The target is a Lacal_2735 family protein from Gammaproteobacteria: MNHTHSGYVRIATITLLSVLSMFSFLKSNPTQKLKKQHSMLLEQAMQAQRRGDIRTYSRLTAEAEEIYTKIKNLSSE

The starting binder is an antibody Fv: VH: QVQLVQSGAEVRKPGASTKVSCKASGYTFFGPYSHWVRQAPGQGLEWMGIINLLTGNPTYAQKLQGRVTMTRDTSTSTVYMELSSLRSEDTAVYYCARESVLLRYGPGALAYWGQGTLVTVSS VL: QSVLTQPSSVSGTPGQRVTISCSGSSSNVEILGVNWYQQLPGTAPKLLIYGNNKRPSGVPDRFSGSKSGTSASLAISGLQSEDEADYYCAATPSNSYYLVFGGGTKLTVL

Computed backbone of the complex, before any changes:
């Protein structure tokens, strides 16, 4: 659950909103959601590449690789 | 298995329309753009257009502007190309093609191709 | 006008090195990288070279690409009979969604 990295305010406590978010997340297809995020990052990276924006392209490529790794790990488990 | 599977061959009369489908399997291999390329008998490859699969926004070859429509159905992973006001010179094999998920290939590198769909426009 | 010009045909004998040229018609149009496709008779095209000179997995290293200015070249060393096919260069102009194909080159292995 890499999404909880910043949700770390919960040294001790999950709030009602956090619980409702977890239920919503559990009801959705987590692999499908990650695939959508991955596709968005790829599209943005390719637009940056088309315009020659190397810095944005490099950053978005790294983010896309992180999401892709999550997708592969879920598929194998 | 990575595959782009196109609809079957068609025969049409001049003035009619044709709509070719292309269904993708294997999410982890394809980038977010789909292209259509056609090839008349004995001729070279002709780019027809590209569609952004996230937004549905197409860009068409200027020669075909006004006659071609590209759409997609995200729920079935299928893209469509419709060509209207058909003429005998539209007789061709129509290919769908996709860019790779691997960004190092760069824009316009068509890593995956469908099997082709022959559309014959008989006078 | 982005036009990519290729010779209509080239030929060679087995073991030879052959080259296929791909020339741009306009120096004002930047392109993002030249790709090459091989089309065996009766089949769909296959990506052979991307980014001017890089090979996808499974493409033998006897296929190589290069680019200088508005001209690109595909070289095939150690020519084999199965290399007999049509070859297309292609490129995307900078800041563009367009894809431009060359006219294609028929390679005959004698």
């Amino acid at each position: 659950m890499n999404h909880t990295h910043s949700g770390y305010v919960r040294i001790a406590t999950i709030t009602l909103l956090s619980v409702l978010s977890m239920f919503s997340f559990l009801k959705s297809n987590p692999t499908q959601k990650l695939k959508k995020q991955h596709s968005m990052l790829l599209e943005q990276a390719m637009q940056a590449q088309r315009r020659g924006d190397i810095r944005t392209y490099s950053r978005l490529t790294a983010e896309a690789e992180e999401i892709y790794t999550k997708i592969k790990n879920l598929s194998s488990e | 298995q990575v595959q782009l599977v196109q609809s079957g061959a068609e025969v049409r009369k001049p003035g009619a329309s044709t709509k070719v489908s292309c269904k993708a399997s294997g999410y982890t291999f394809f980038g977010p753009y789909s292209h259509w390329v056609r090839q008349a008998p004995g001729q070279g490859l002709e780019w027809m257009g590209i569609i952004n699969l996230l937004t549905g926004n197409p860009t068409y070859a200027q020669k075909l502007q006004g006659r071609v429509t590209m759409t997609r159905d995200t729920s079935t992973s299928t893209v469509y190309m419709e060509l209207s006001s058909l003429r005998s010179e539209d007789t061709a094999v129509y290919y769908c093609a996709r860019e790779s998920v691997l960004l190092r290939y760069g824009p316009g590198a068509l890593a995956y191709w469908g099997q082709g769909t022959l559309v014959t426009v008989s006078s | 006008q982005s036009v990519l010009t290729q010779p209509s045909s080239v030929s060679g004998t087995p073991g030879q090195r052959v080259t296929i040229s791909c020339s741009g018609s306009s120096s004002n149009v930047e392109i993002l990288g030249v790709n090459w496709y091989q089309q065996l008779p009766g089949t769909a095209p296959k990506l052979l070279i991307y980014g001017n000179n890089k090979r996808p997995s499974g493409v033998p290293d006897r296929f190589s690409g290069s680019k200088s200015g508005t001209s690109a070249s595909l070289a095939i060393s150690g020519l084999q009979s199965e290399d007999e096919a049509d070859y297309y260069c292609a490129a995307t102009p900078s800041n563009s969604y367009y894809l431009v194909f060359g006219g294609g080159t028929k390679l005959t292995v004698l």

The site is a mostly helical surface between target residues K35 and I71, where hydrophobic and aromatic side chains such as L42, M46, Y57 and Y68 lie among charged ones such as E43, R50, R51 and E65. Binder residues carry H: for the heavy chain or L: for the light chain, target residues have no prefix, and numbering runs sequentially along each chain. All structures and binding effects described here are computed, not measured.

Each mutant is built on the best design so far and compared with it. Initially that is the starting Fv, which has no reliable placement on the target.

For H:L54Q/H:E99L, the predicted effect on binding is unfavorable. A leucine in CDR-H2 becomes a polar amide, while an acid at the base of CDR-H3 becomes hydrophobic. Neither design docks convincingly, so contacts cannot explain the loss.

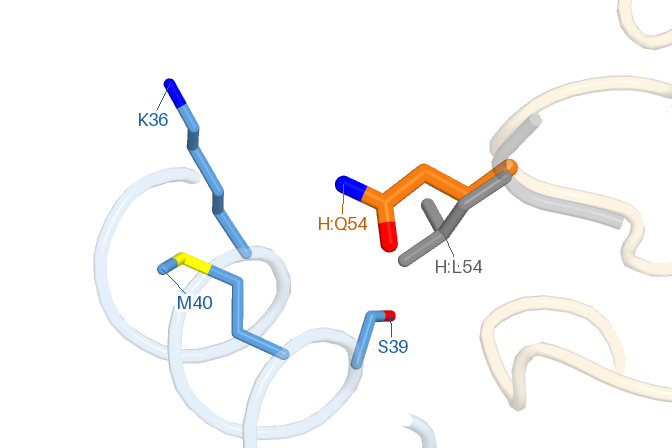
H:L54Q is shown near target K36, S39 and M40, with the old side chain gray, the new one orange and target residues blue. These views use one predicted model apiece and draw its polar contacts as dashes; a bond that most other predictions lack is treated as absent in the text.

H:F30V/H:E99L is predicted to render the binder less potent. CDR-H1 trades an aromatic ring for a small branched side chain, and the pose stays uncertain. Both mutants lacking the H:E99 charge fare worse, which suggests that the acid is useful, although its removal is never tested alone.

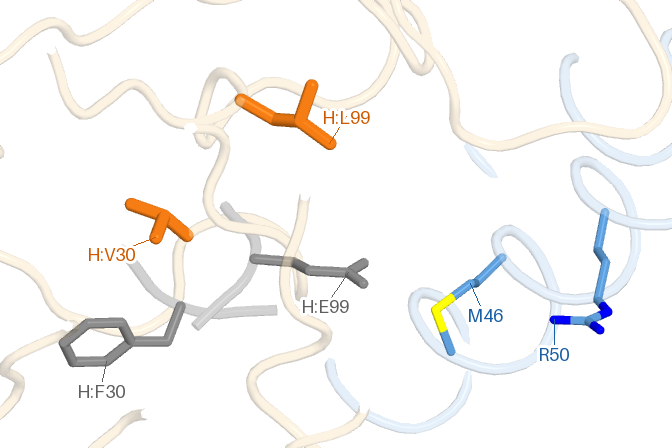
H:F30V/H:E99L is shown with target M46 and R50.

H:T28D/H:N52K makes modelled binding about the same. Adding an acid to CDR-H1 and a long basic side chain to CDR-H2 produces no settled pose, and neither change is kept.

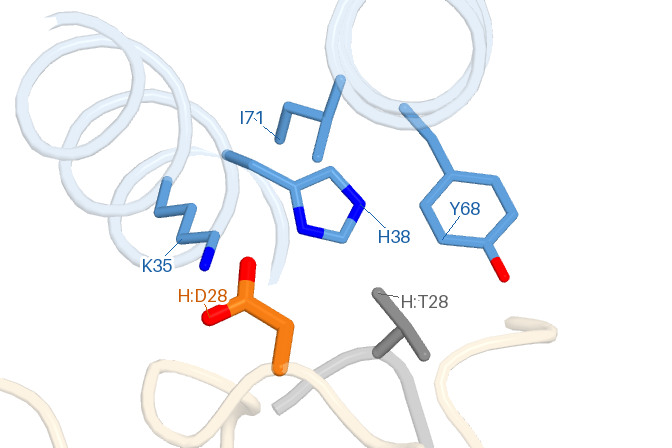
H:T28D is shown with target K35, H38, Y68 and I71.

H:L54V/H:G106R/L:S96T/L:Y97Q, spread over CDR-H2, CDR-H3 and CDR-L3, is expected to disfavor binding. The most drastic changes put a bulky cation in place of a flexible glycine and remove a light-chain aromatic ring. Without a dependable structure, the cause remains open.

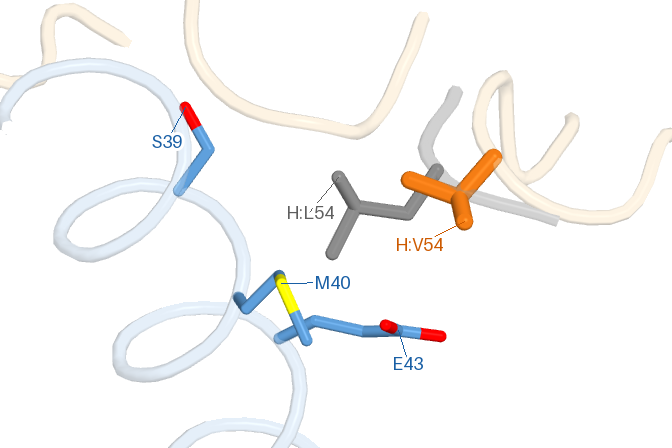
H:L54V is shown with target S39, M40 and E43.

The H:Y33R/H:L54D changes hurt predicted binding. An aromatic in CDR-H1 and a leucine in CDR-H2 both become charged. Charges are costly to bury without a partner, but the placement is too uncertain to say whether that happens here.

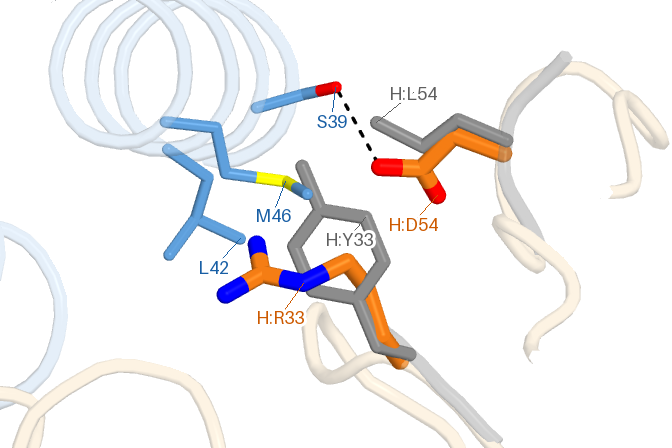
H:Y33R/H:L54D is shown with target S39, L42 and M46.

The H:P107E/L:N95Y mutant, set against the starting design, is computed to be a weaker binder. CDR-H3 exchanges a backbone-restraining proline for an acid, and CDR-L3 gains a large ring. No trustworthy contacts are available to separate their effects.

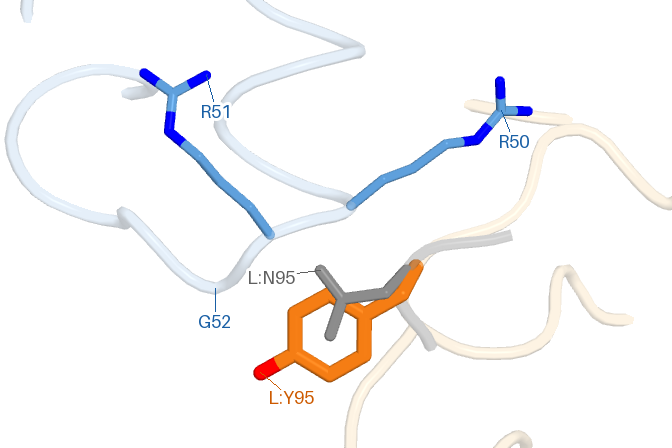
L:N95Y is shown with target R50, R51 and G52.

For H:F30Y/H:P32L, the predicted effect is roughly neutral. CDR-H1 appears to tolerate an added hydroxyl and a leucine in place of its proline, yet the binder still finds no clear orientation. The changes are dropped.

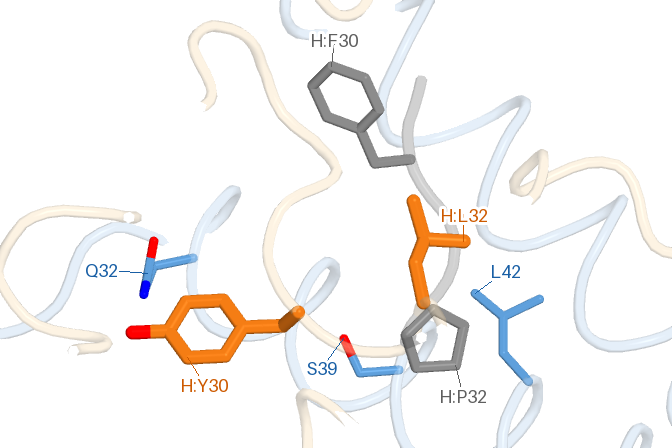
H:F30Y/H:P32L is shown with target Q32, S39 and L42.

H:T28Y/L:Y97W leaves the binder about as potent in the model. Larger aromatic side chains in CDR-H1 and CDR-L3 offer more surface to bury, but no defined interface emerges, and the starting design stays in place.

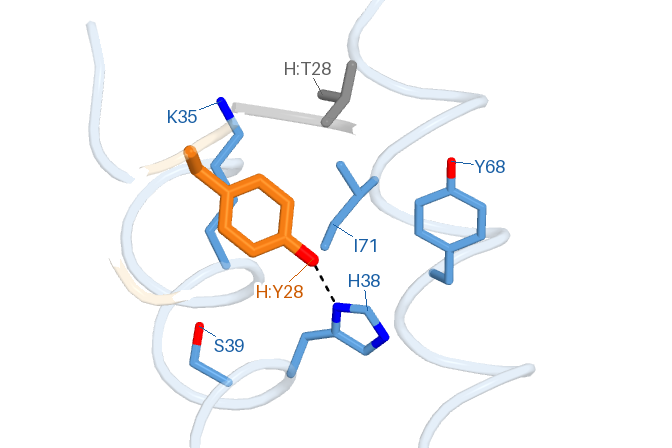
H:T28Y is shown with target K35, H38, S39, Y68 and I71.

H:Y27H/H:T28L/H:P32G/L:N95D makes predicted binding weaker. CDR-H1 receives a smaller ring, a leucine and a glycine, while CDR-L3 gains a negative charge. Replacing proline with glycine may loosen the loop, though the unresolved pose leaves this a guess.

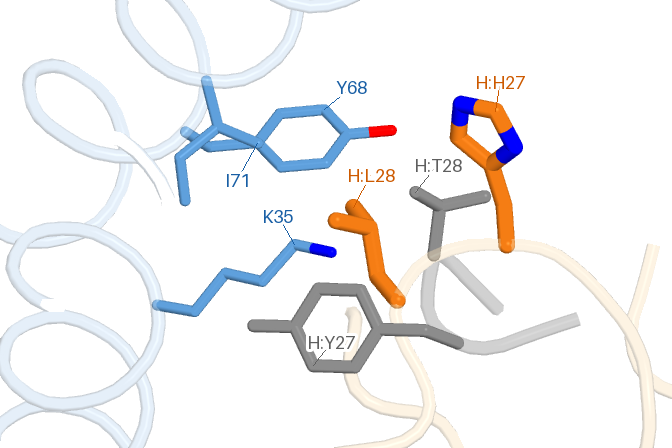
H:Y27H/H:T28L is shown with target K35, Y68 and I71.

H:F29L/H:L102N/L:S94L, in CDR-H1, CDR-H3 and CDR-L3, is predicted to favor binding. The Fv now takes up a pose clear enough to interpret. L:L94 lies against target R51, a reasonable pairing because arginine has a hydrocarbon stem beneath its charged tip. Neither H:L29 nor H:N102 touches the target consistently, so any contribution from them may come through loop shape. The credit cannot be divided, and all three changes are carried forward in the new best design so far.

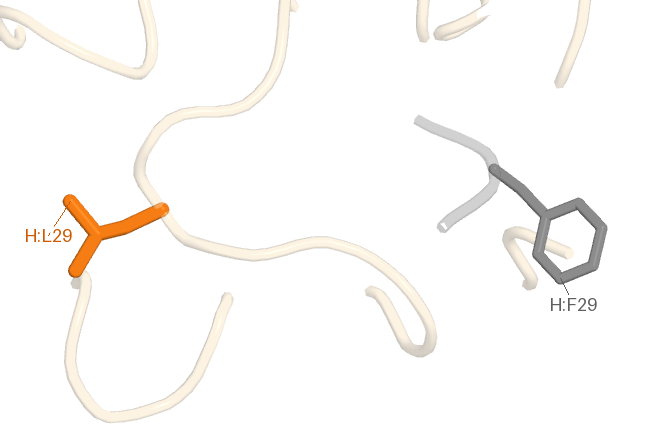
H:F29L is shown with no target residue near enough to draw.

The H:P32I/H:Y33I/H:L103I/L:S96I changes hurt modelled binding severely. Beforehand, H:Y33 hydrogen-bonds to E43 and rests on M46, while H:P32 only grazes L42. H:L103 nestles among L42, M46, Y57 and T61, with its backbone bonded to Q49 and Y57, and the backbone of L:S96 bonds to R50. With isoleucine at all four positions, the defined pose is lost. Isoleucine cannot replace the tyrosine's hydrogen bond, and its branching next to the backbone may also disturb the loops. The mutant is discarded.

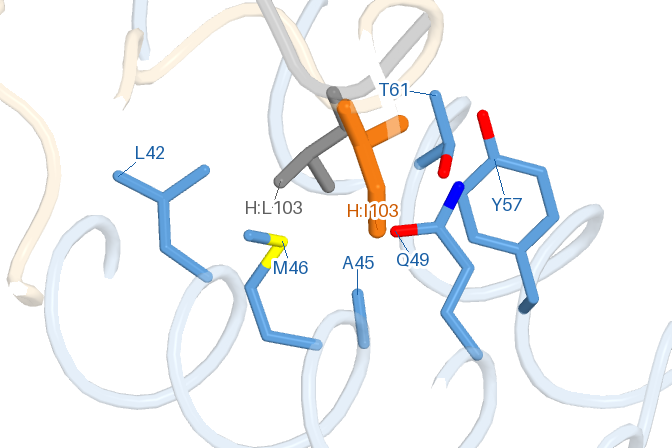
H:L103I is shown with target L42, M46, Q49, Y57 and T61.

The H:T28I/H:L103G mutant, set against the best design so far, is a stronger predicted binder. In CDR-H1, position H:28 merely trades a glancing contact with K35 for one with Y68. In CDR-H3, glycine gives up all the leucine's packing and its backbone bond to Y57, but keeps the backbone bond to Q49. The neighboring H:N102 now bonds to Y57 through its own backbone, while H:V101 leaves L42. One inference is that glycine lets the loop settle more comfortably, so even a well-packed side chain can be dispensable. Both changes are kept.

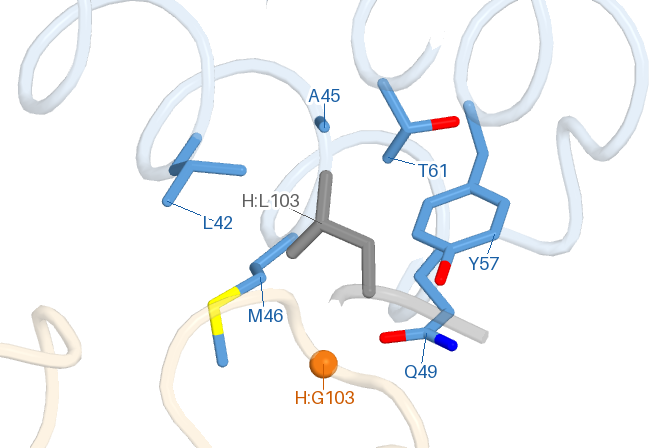
H:L103G is shown with target L42, M46, Q49, Y57 and T61.

For H:Y27V/H:Y33R/H:G103A/H:G106F, the computed call is strongly unfavorable. H:R33 forms a salt bridge with E43 and still lies on M46, which looks attractive in isolation, but the whole binder shifts. The backbone at H:103 bonds to E65 instead of Q49, H:P32 loses its packing on E43 and M46, and H:L54 comes away from E43. In exchange, H:I28 reaches I71, and H:V101 meets Y68 and makes a backbone bond to H38. H:F106 only brushes Q49 and Y57, and position H:27 has no lasting contact before or after. The new interactions apparently do not repay the disturbed fit around E43 and M46, and the mutant is set aside.

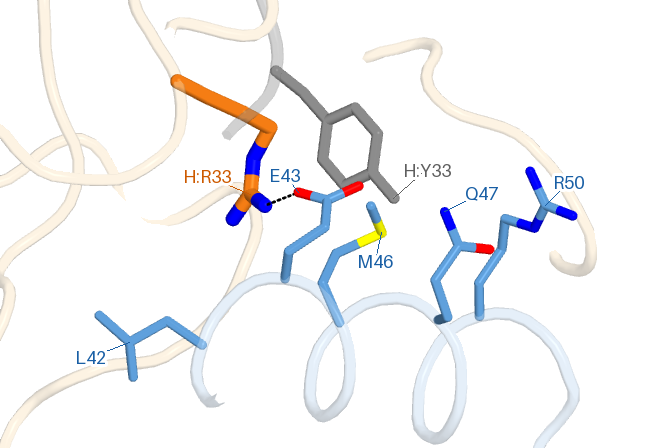
H:Y33R is shown with target L42, E43, M46, Q47 and R50.

H:I50V/H:R104H/H:G106A/L:S96E is expected to render the binder far less potent. The three heavy-chain residues it replaces make only faint contacts: H:I50 with target R50, H:R104 with Y57 and H:G106 with Q49. L:S96 holds R50 through its backbone. A glutamate near that arginine might seem complementary, but a backbone bond does not mean that the side chain points at the same partner. The mutant has no reliable pose to reveal which change does the damage, and none is kept.

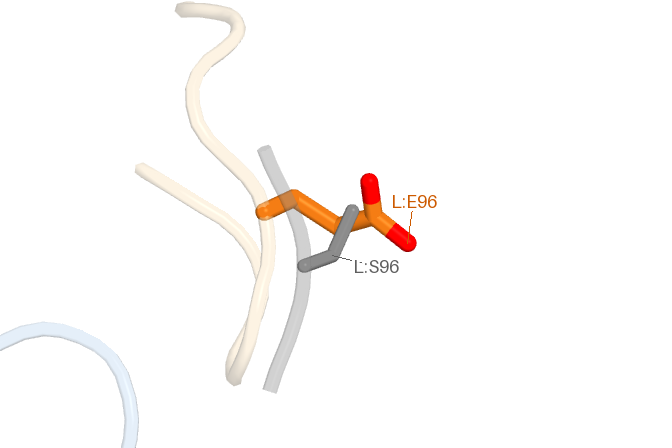
L:S96E is shown in close-up.

H:F30H/H:P32I/H:N52S/H:L54S makes predicted binding stronger. H:I32 preserves the proline's packing on E43 and M46 and extends it to L42, matching an aliphatic side chain to a hydrophobic patch of helix. In CDR-H2, H:S52 retains the hydrogen bond to E43 with a shorter side chain. H:S54 gives up the leucine's contact with M40 but stays against E43, and it now sits on S39, hydrogen-bonding to both its side chain and its backbone. H:Y33 and H:T55 also gain packing on E43, while H:E99 loses its contact with M46. Position H:30 still has no steady partner.

The small serines plausibly let CDR-H2 draw closer to the helix. H:P32I also appears in the earlier all-isoleucine mutant, a reminder that a poor combination does not condemn each of its parts. All four changes are carried forward.

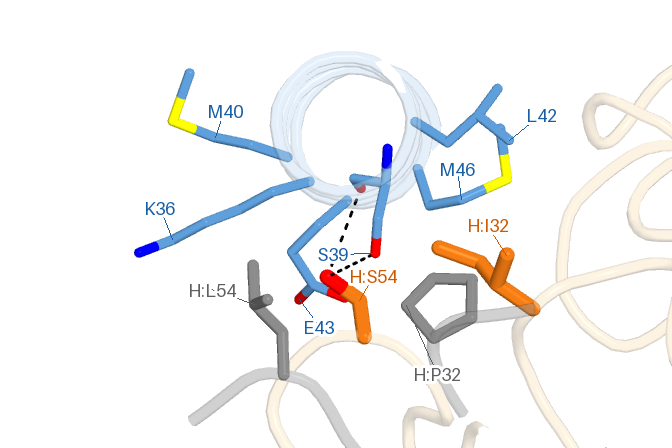
H:L54S/H:P32I is shown with target S39, M40, L42, E43 and M46.

H:Y27I/H:G108W/L:L32D, in CDR-H1, CDR-H3 and CDR-L1, strongly disfavors modelled binding. In the best design so far, H:Y27 spreads its ring across K35, Y68 and I71, L:L32 leans on R50, and H:G108 just reaches that same arginine. The mutant can no longer be placed with confidence. Isoleucine may cover too little of the tyrosine's patch, tryptophan may crowd R50, and aspartate may be a poor substitute for leucine's packing despite its complementary charge. These changes are dropped.

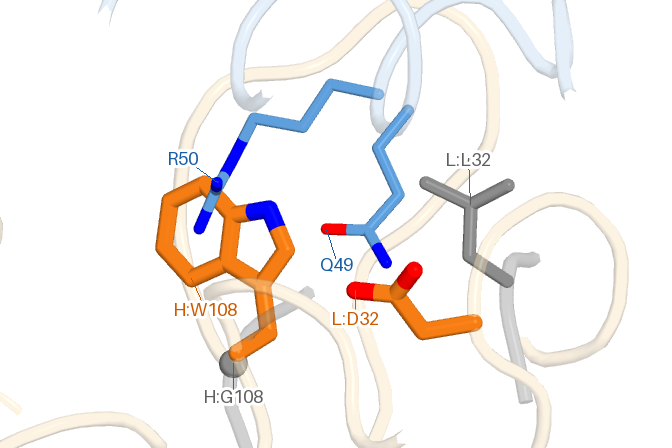
H:G108W/L:L32D is shown with target Q49 and R50.

The H:I32A/H:S54I/L:S96T changes hurt predicted binding. The short H:A32 no longer holds L42, E43 or M46. H:I54 still lies against S39 and E43 but loses the hydrogen bonds to S39, and L:T96 only skims R50, without the backbone bond. The binder shifts and brings H:H30 onto S39, which seems too little to compensate. This mutant is not kept either.

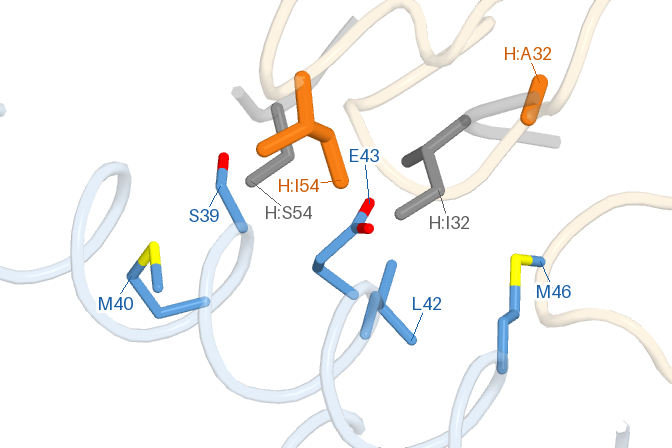
H:S54I/H:I32A is shown with target S39, M40, L42, E43 and M46.

The best design overall carries H:T28I/H:F29L/H:F30H/H:P32I/H:N52S/H:L54S/H:L102N/H:L103G/L:S94L. It is predicted to bind far better than the start, with moderate confidence in the modelled interface. Its sequence is: VH: QVQLVQSGAEVRKPGASTKVSCKASGYILHGIYSHWVRQAPGQGLEWMGIISLSTGNPTYAQKLQGRVTMTRDTSTSTVYMELSSLRSEDTAVYYCARESVNGRYGPGALAYWGQGTLVTVSS VL: QSVLTQPSSVSGTPGQRVTISCSGSSSNVEILGVNWYQQLPGTAPKLLIYGNNKRPSGVPDRFSGSKSGTSASLAISGLQSEDEADYYCAATPLNSYYLVFGGGTKLTVL

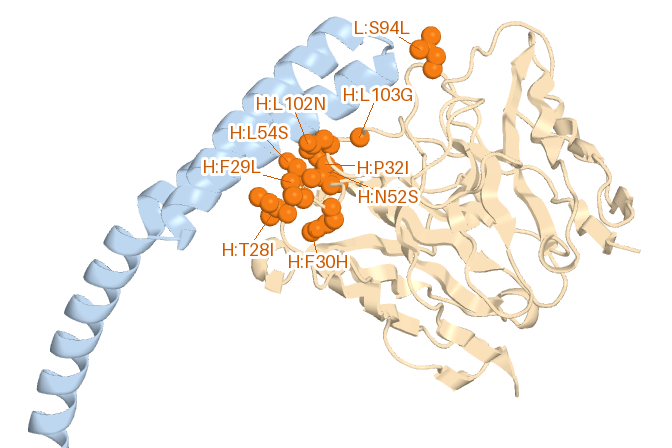
The final complex is shown with the target pale blue, the binder pale orange and the side chains that differ from the start as orange spheres.

For this target, the predictions favor a binder that combines hydrophobic packing with compact hydrogen-bonding residues, although every preference is inferred from changes made in groups. At the center, they favor an aliphatic side chain such as isoleucine at H:32 over L42 and M46, tyrosine at H:33 to bond with E43, and small hydroxyl residues at H:52 and H:54 for E43 and S39. Polarity alone does not seem enough at H:54, since glutamine and aspartate, like valine and isoleucine, appear only in mutants with weaker predicted binding. Around Y68, the favored surface is aromatic H:Y27 with aliphatic H:I28 and H:L29.

In CDR-H3, the predictions favor asparagine at H:102, which hydrogen-bonds to E65, and glycine at H:103, with the backbone of this pair engaging Q49 and Y57. Target R50 takes a salt bridge from H:E99, packing from H:Y33, H:P107, L:L32 and L:Y97, and backbone bonds from L:N95 and L:S96, while L:L94 covers R51. The predictions argue against combinations that remove H:Y33 or the H:E99 acid, shrink H:32, enlarge the CDR-H3 glycines or replace L:S96. They also give no support to adding a charge simply because an opposite one lies nearby.